The target is protein Oar from Corallococcus.

Target sequence: MRFLFHALPLLGVLLASAPTSARSDSAIFGTVIDVVTRKPMGDVVISLTSPSLQKNEEVTTTDAQGNFRIGHLPPGQYTLRVEFVAYRMYQREDLQLREGRSLRARVELAPEPDQSLIEFIGH

Starting minibinder, 75 residues: MIKLKIDGIKYVPDTNSYYKIDKINGVRVQVVKHDDNSLKVMAAYKGKFYTAIVPLEEYLKNGALILKLEDMELQ

In silico complex, binder last:
Amino acid sequence: MRFLFHALPLLGVLLASAPTSARSDSAIFGTVIDVVTRKPMGDVVISLTSPSLQKNEEVTTTDAQGNFRIGHLPPGQYTLRVEFVAYRMYQREDLQLREGRSLRARVELAPEPDQSLIEFIGH
Amino acid sequence: MIKLKIDGIKYVPDTNSYYKIDKINGVRVQVVKHDDNSLKVMAAYKGKFYTAIVPLEEYLKNGALILKLEDMELQ
């Protein structure tokens, strides 16, 4: 009578913990200031686009302290657009968001110069 | 007298917000949410900055905001 001892591999019952990053830690957030006055800018339109988004874009606006946050973002490459009336549009195309990570952007907006170019010939 | 017809304001369901940024009749305009019942309209023209608070219901009912720049508050 012979017993075959199969060495059962120890089931790696290491339950791989799900990354806690699924709890909305994947965000792009930051601040917007006027580059000339150094004052925070509220009501600034923040837009994110990415091939990883199911929507065409994610949009928010800054608060009175110039803060913004867009959370629950899938990993991927993002384009950040920052717009305010009578200011130059700011754009960054090289934002890499990794799973479980967040990115902080510190944005400085420049006012569009008064368009006196029609009469600039001579200034 | 400069009239602004502002339509196509985007609604963002996730934040219950509204926005537009555009140029209309030579005026740079921006619309954002002011509060639950109103929109803030900002306009820049010839180096001057204007604002108005308008009822959200008027936009939803009419599909557009109609403003005269001279009726907006100069900042």

The site spans strands and loops of the target, where nonpolar Val45, Val59, Phe84 and Val85 lie among acidic Asp43, Glu57, Glu58, Glu83 and Glu112. The binder meets it mainly with side chains from its own strands. All structures and binding effects described here are computed predictions, not experimental measurements. Each design is built on and compared with the baseline, the best design so far, which at first is the starting sequence.

## Design 1: positions 19 and 29

Tyr19→His + Val29→Tyr is predicted to render the binder less potent at binding the target. On binder strand 3, Tyr19 rests against target Val45 and Val59 and hydrogen-bonds to Glu57. The smaller histidine keeps only the Val59 contact. Binder position 29 just grazes target Val85 either way, so losing Tyr19 is the likelier cause.

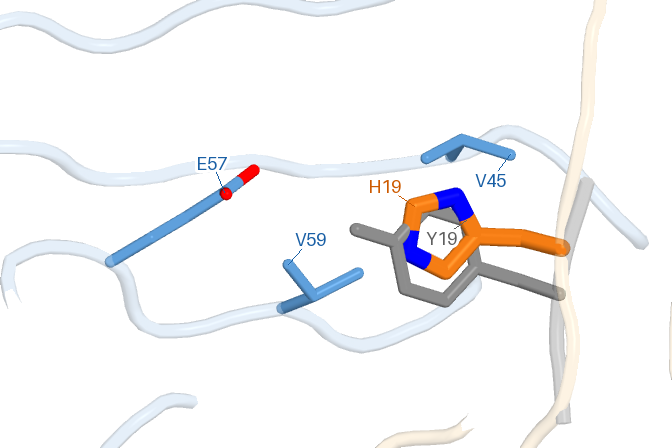
Tyr19→His beside target Val45, Glu57 and Val59, with the old side chain gray, the new one orange and target residues blue. Each close-up shows one of several predicted models, with close polar atoms joined by dashes; the text goes by what most predictions agree on, which may be fewer bonds.

## Design 2: positions 19 and 63

In the Tyr19→Arg + Gly63→Lys variant, the binder's predicted hold on the target is much weaker. No reliable bound arrangement emerges. Arginine replaces a ring that covers two target valines with a flexible, charged chain. The binder's loop residue Gly63 has no stable target contact, though replacing it could affect the fold.

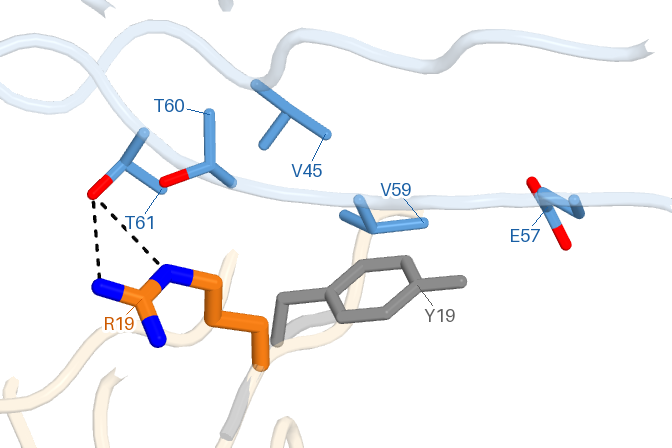
Tyr19→Arg with target Val45, Glu57 and Val59.

## Design 3: position 30

After Gln30→Leu, the binder is expected to hold the target more loosely than the baseline does. Gln30, on binder strand 4, hydrogen-bonds to the backbone of target Asp43 and Val85 while lying against Phe84 and Val85. Leucine preserves the packing but cannot form those bonds, which probably explains the loss.

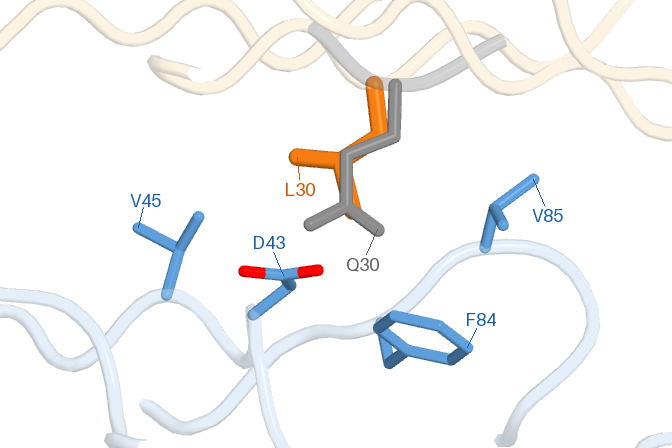
Gln30→Leu with target Asp43, Phe84 and Val85.

## Design 4: positions 28 and 32

Arg28→Leu + Val32→Lys makes the binder far less potent in predicted binding. Both sit on binder strand 4. Position 28 gives up a salt bridge to target Glu112 for glancing contacts with Val85, Ala86 and Gln115. Position 32 stays against target Asp43 and gains a salt bridge to it. One ion pair thus replaces another, and the contacts do not reveal which change costs so much.

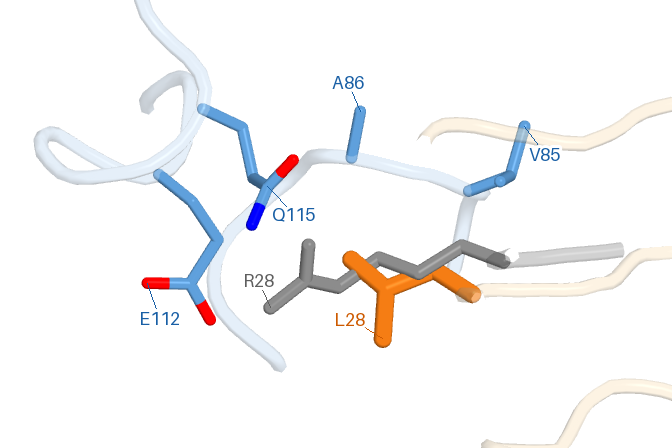
Arg28→Leu with target Val85, Ala86, Glu112 and Gln115.

## Design 5: position 30

In the Gln30→Trp variant, the modelled hold on the target is much weaker. The binder cannot be placed with confidence. The bulky indole plausibly does not fit where glutamine reaches the target backbone.

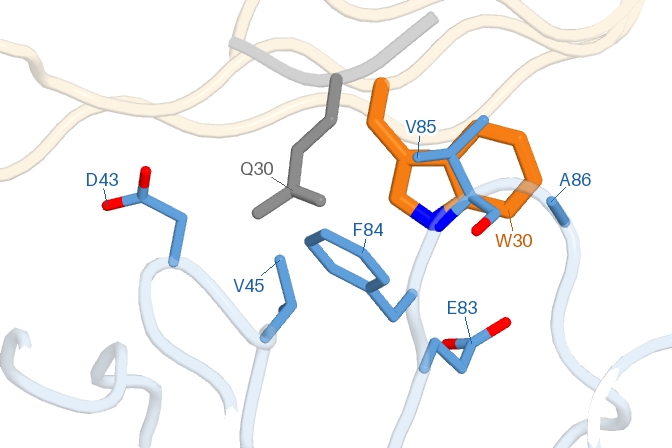
Gln30→Trp with target Asp43, Val45, Phe84 and Val85.

## Design 6: positions 29 and 42

After Val29→Ile + Met42→Gln, the binder's computed grip is looser than the baseline's. Binder position 29 still only brushes target Val85, and position 42, on strand 5, still meets target Phe84. A polar amide may suit that ring less well than methionine does, but neither change is tested alone.

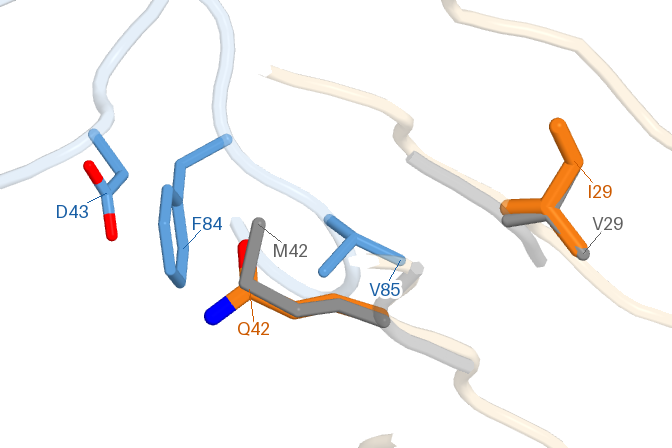
Val29→Ile + Met42→Gln with target Asp43, Phe84 and Val85.

## Design 7: positions 12 and 49

Val12→Thr + Phe49→Leu leaves predicted binding neither more nor less potent. On binder strand 2, threonine keeps valine's contact with target Val59, while on strand 6 leucine loses most of phenylalanine's contact with target Val85. Binder Thr15 gains a hydrogen bond to the target's Val59 backbone and contact with Thr60, perhaps compensating. The changes are not kept.

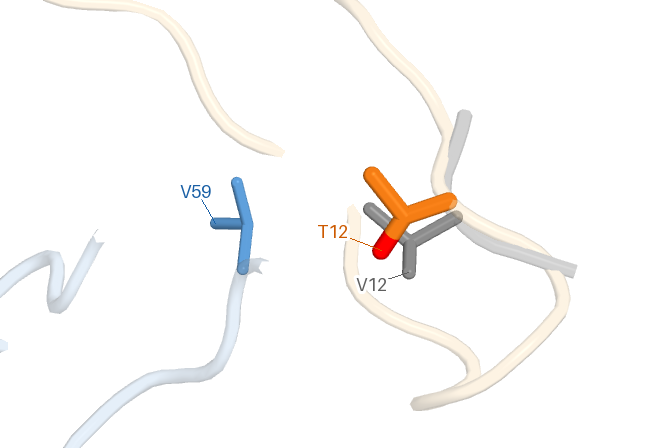
Val12→Thr with target Val59.

## Design 8: position 21

With Ile21→Tyr, the binder's hold is predicted to be far weaker. Ile21, on binder strand 3, nestles against target Glu83 and Phe84, whereas the variant has no dependable placement. The longer, rigid ring may crowd this spot.

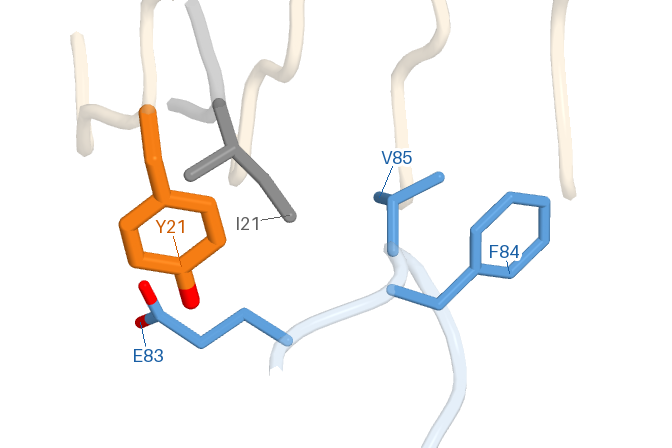
Ile21→Tyr with target Glu83, Phe84 and Val85.

## Design 9: positions 14 and 30

After Asp14→Tyr + Gln30→Val, the modelled binder holds on more loosely than the baseline. In a binder loop, Asp14 forms a salt bridge with target Lys55 but sits near the like-charged Glu58. Tyrosine instead lies against target Gly71 and His72, hydrogen-bonding to the Gly71 backbone. Binder Val30 retains only the contact with target Val85, losing Phe84 and the backbone bonds.

The whole binder shifts: its Thr15 bonds to the target's Val59 backbone, and its Val32 and Met42 reach target Thr61 and Val85, respectively. With so much moving, the loss cannot be assigned to either change.

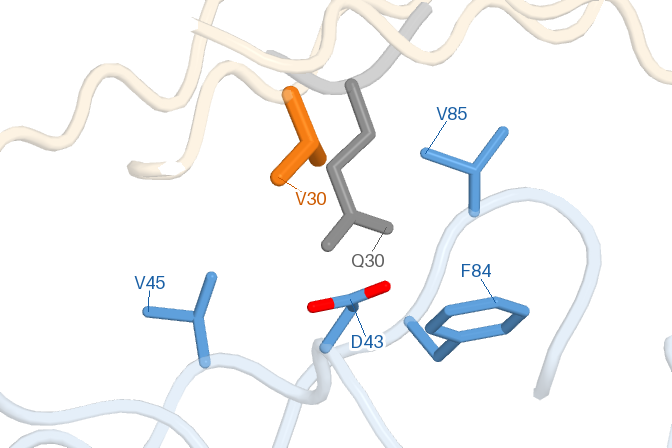
Gln30→Val with target Asp43, Phe84 and Val85.

## Design 10: positions 19 and 30

Tyr19→Ala + Gln30→Val is computed to render binding much less potent. No trustworthy complex results. Both binder side chains become shorter and unable to hydrogen-bond, which probably removes support at target Val59 and Phe84 together.

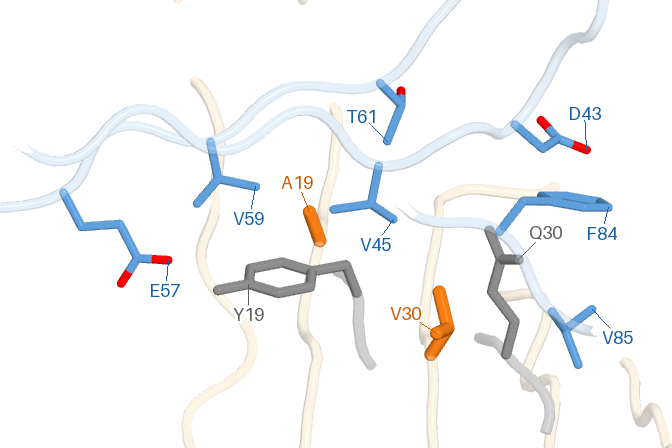
Tyr19→Ala + Gln30→Val with target Asp43, Val45, Glu57, Val59 and Phe84.

## Design 11: position 30

In the Gln30→Tyr variant, the expected hold on the target is far weaker. As with tryptophan, the binder's placement is uncertain, which strengthens the inference that an aromatic ring is too large beside target Phe84 and Val85.

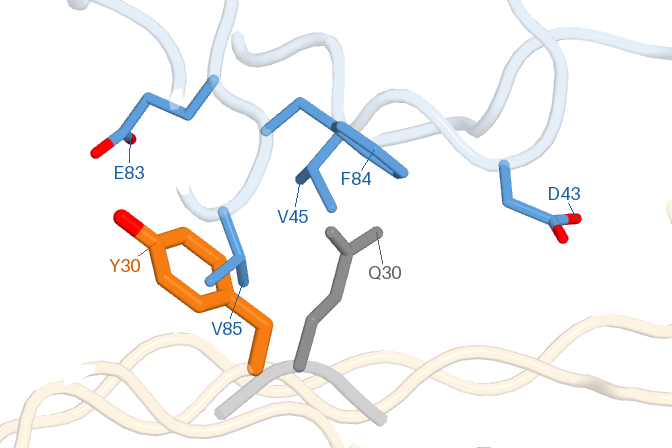
Gln30→Tyr with target Asp43, Val45, Phe84 and Val85.

## Design 12: position 15

After Thr15→Gln, the binder is predicted to hold on about as tightly as the baseline. Either residue in this binder loop only skims target Val59. Binder Met42 and Phe49 pick up contacts with target Asp43 and Phe84, respectively, without evident benefit, and the change is dropped.

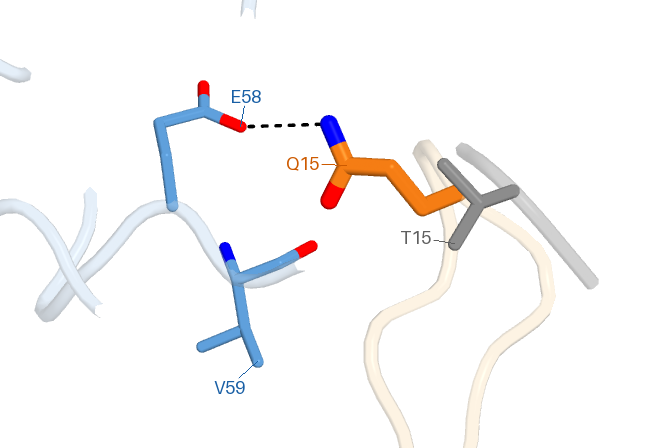
Thr15→Gln with target Glu58 and Val59.

## Design 13: position 19

Tyr19→Arg alone makes modelled binding far less potent. Again there is no reliable complex, so this change suffices for a loss like that in design 2. Although arginine could in principle pair with target Glu57, Val45 and Val59 appear to need tyrosine's broad ring. The starting sequence remains the baseline.

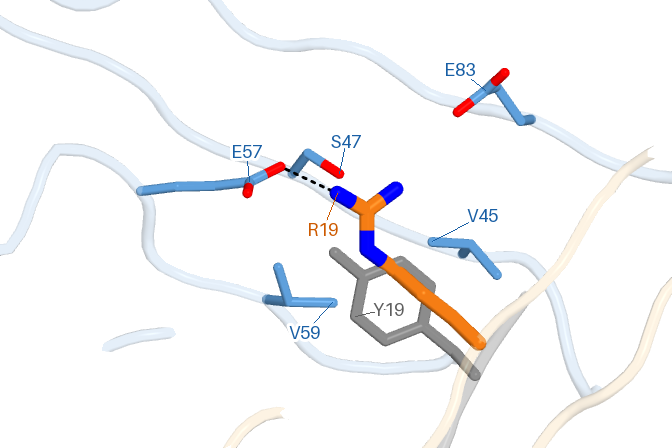
Tyr19→Arg with target Val45, Glu57 and Val59.

## Design 14: position 17

In the Ser17→Phe variant, the binder's predicted hold is stronger. Serine, on binder strand 3, makes no lasting target contact, while phenylalanine spreads over target Val59, Thr60 and Thr61. Burying that surface likely supplies the gain. Binder Val32 also moves from target Asp43 to Thr61, and binder Arg28 and Met42 gain contacts with target Ala86 and Asp43, respectively. This becomes the baseline.

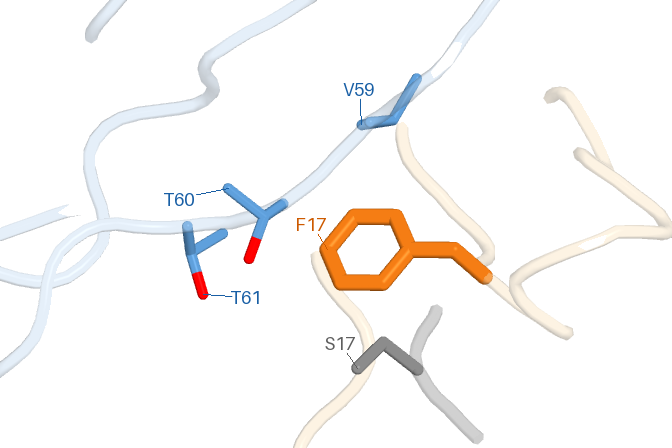
Ser17→Phe with target Val59, Thr60 and Thr61.

## Design 15: positions 15 and 30

After Thr15→Asn + Gln30→Met, the binder is computed to hold on more tightly than the baseline. Where threonine only grazes the target, binder Asn15 hydrogen-bonds to target Glu58 and the Val59 backbone and rests against Val59. Binder Met30 gives up glutamine's backbone bonds but adds target Val45 to its Phe84 and Val85 contacts. Its slim, flexible chain may fit where branched or aromatic ones do not. Either change could drive the gain, and both are carried forward.

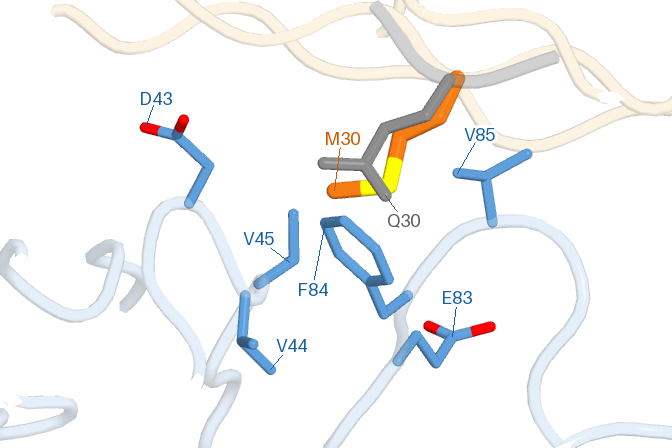
Gln30→Met with target Asp43, Val45, Phe84 and Val85.

## Design 16: positions 30 and 32

Met30→Tyr + Val32→Ser is expected to render the binder much less potent at binding. Its position on the target is unresolved. The loss matches the earlier aromatics at binder position 30, though serine may also forfeit valine's packing against target Thr61.

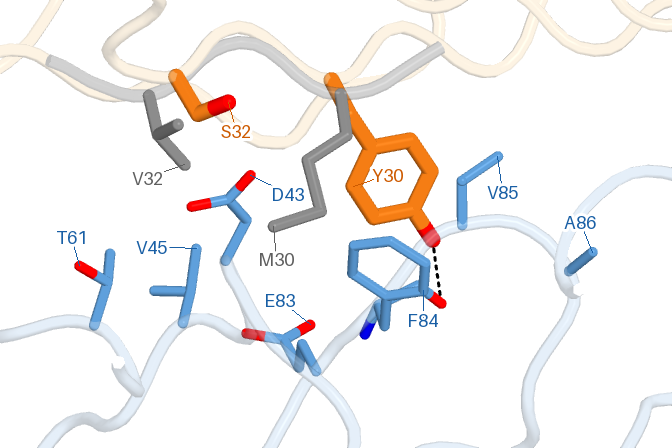
Met30→Tyr + Val32→Ser with target Asp43, Val45, Thr61, Phe84 and Val85.

## Design 17: positions 32 and 49

In the Val32→Ile + Phe49→Arg variant, the modelled hold is stronger. With an extra carbon, binder Ile32 touches target Asp43 as well as Thr61. Binder position 49 trades packing against target Val85 for a hydrogen bond to its backbone, and the binder's Gly47 backbone gains one to target Asp114. Fuller packing and new polar contacts may both help. The pair joins the baseline.

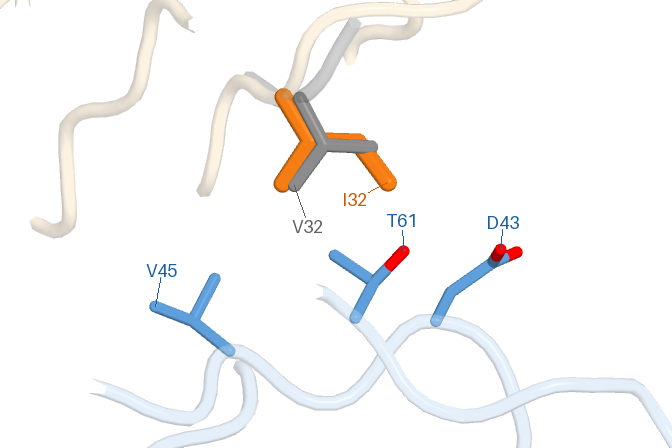
Val32→Ile with target Asp43, Val45 and Thr61.

## Design 18: position 28

After Arg28→Asp, the predicted grip is about as tight as the baseline's. Aspartate keeps the contact with target Ala86 but loses the Glu112 salt bridge, and the bond from binder Gly47 to target Asp114 also disappears. Both interactions therefore seem dispensable here. That casts suspicion on Lys32 in design 4, although the baseline and the replacement at position 28 differ. Arg28 stays.

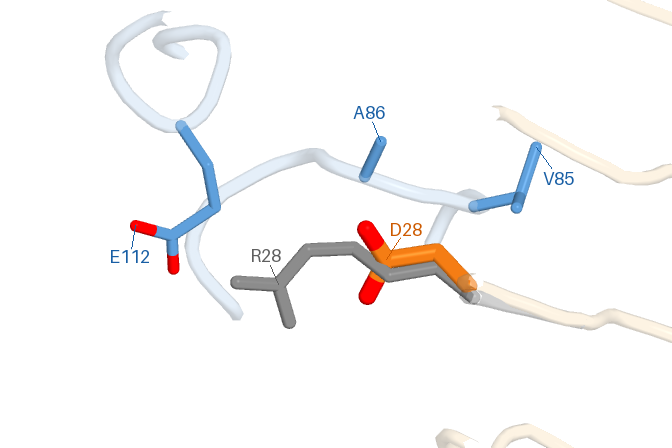
Arg28→Asp with target Val85, Ala86 and Glu112.

## The resulting binder

Design 17 is the best overall, carrying Thr15→Asn + Ser17→Phe + Gln30→Met + Val32→Ile + Phe49→Arg. It is predicted to bind far better than the start, with a confidently modelled interface.

Final sequence: MIKLKIDGIKYVPDNNFYYKIDKINGVRVMVIKHDDNSLKVMAAYKGKRYTAIVPLEEYLKNGALILKLEDMELQ

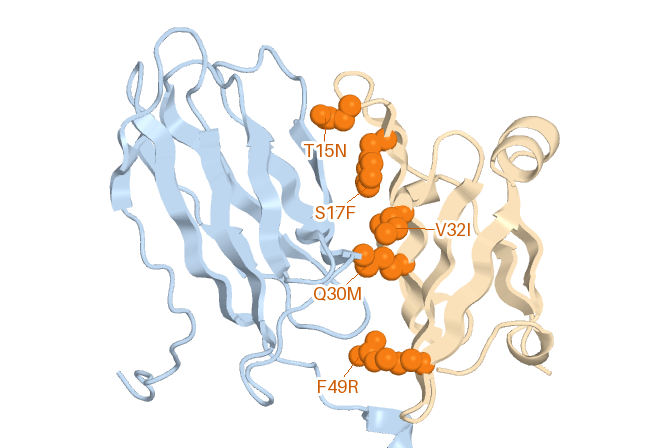
The final complex, with the target pale blue, the binder pale orange and side chains that differ from the start as orange spheres.

The predictions favor a binder that covers the target's nonpolar patches and hydrogen-bonds around them. Near target Val59, that means aromatics on binder strand 3: Phe17, the only gain traced to a single change, and Tyr19, which also bonds to target Glu57. Around target Phe84, they favor nonpolar, nonaromatic chains, namely binder Ile21, Met30 and Met42, with glutamine a workable alternative at 30. Binder Asn15 and Arg49 add hydrogen bonds to the target backbone, and Ile32 adds packing, though these, like Met30, are supported only by paired changes.

The predictions argue against tyrosine at binder position 21, aromatic or branched nonpolar chains at 30, and arginine or probably a smaller residue at 19. Despite the acidic site, added positive charge is no dependable substitute for a side chain that fits.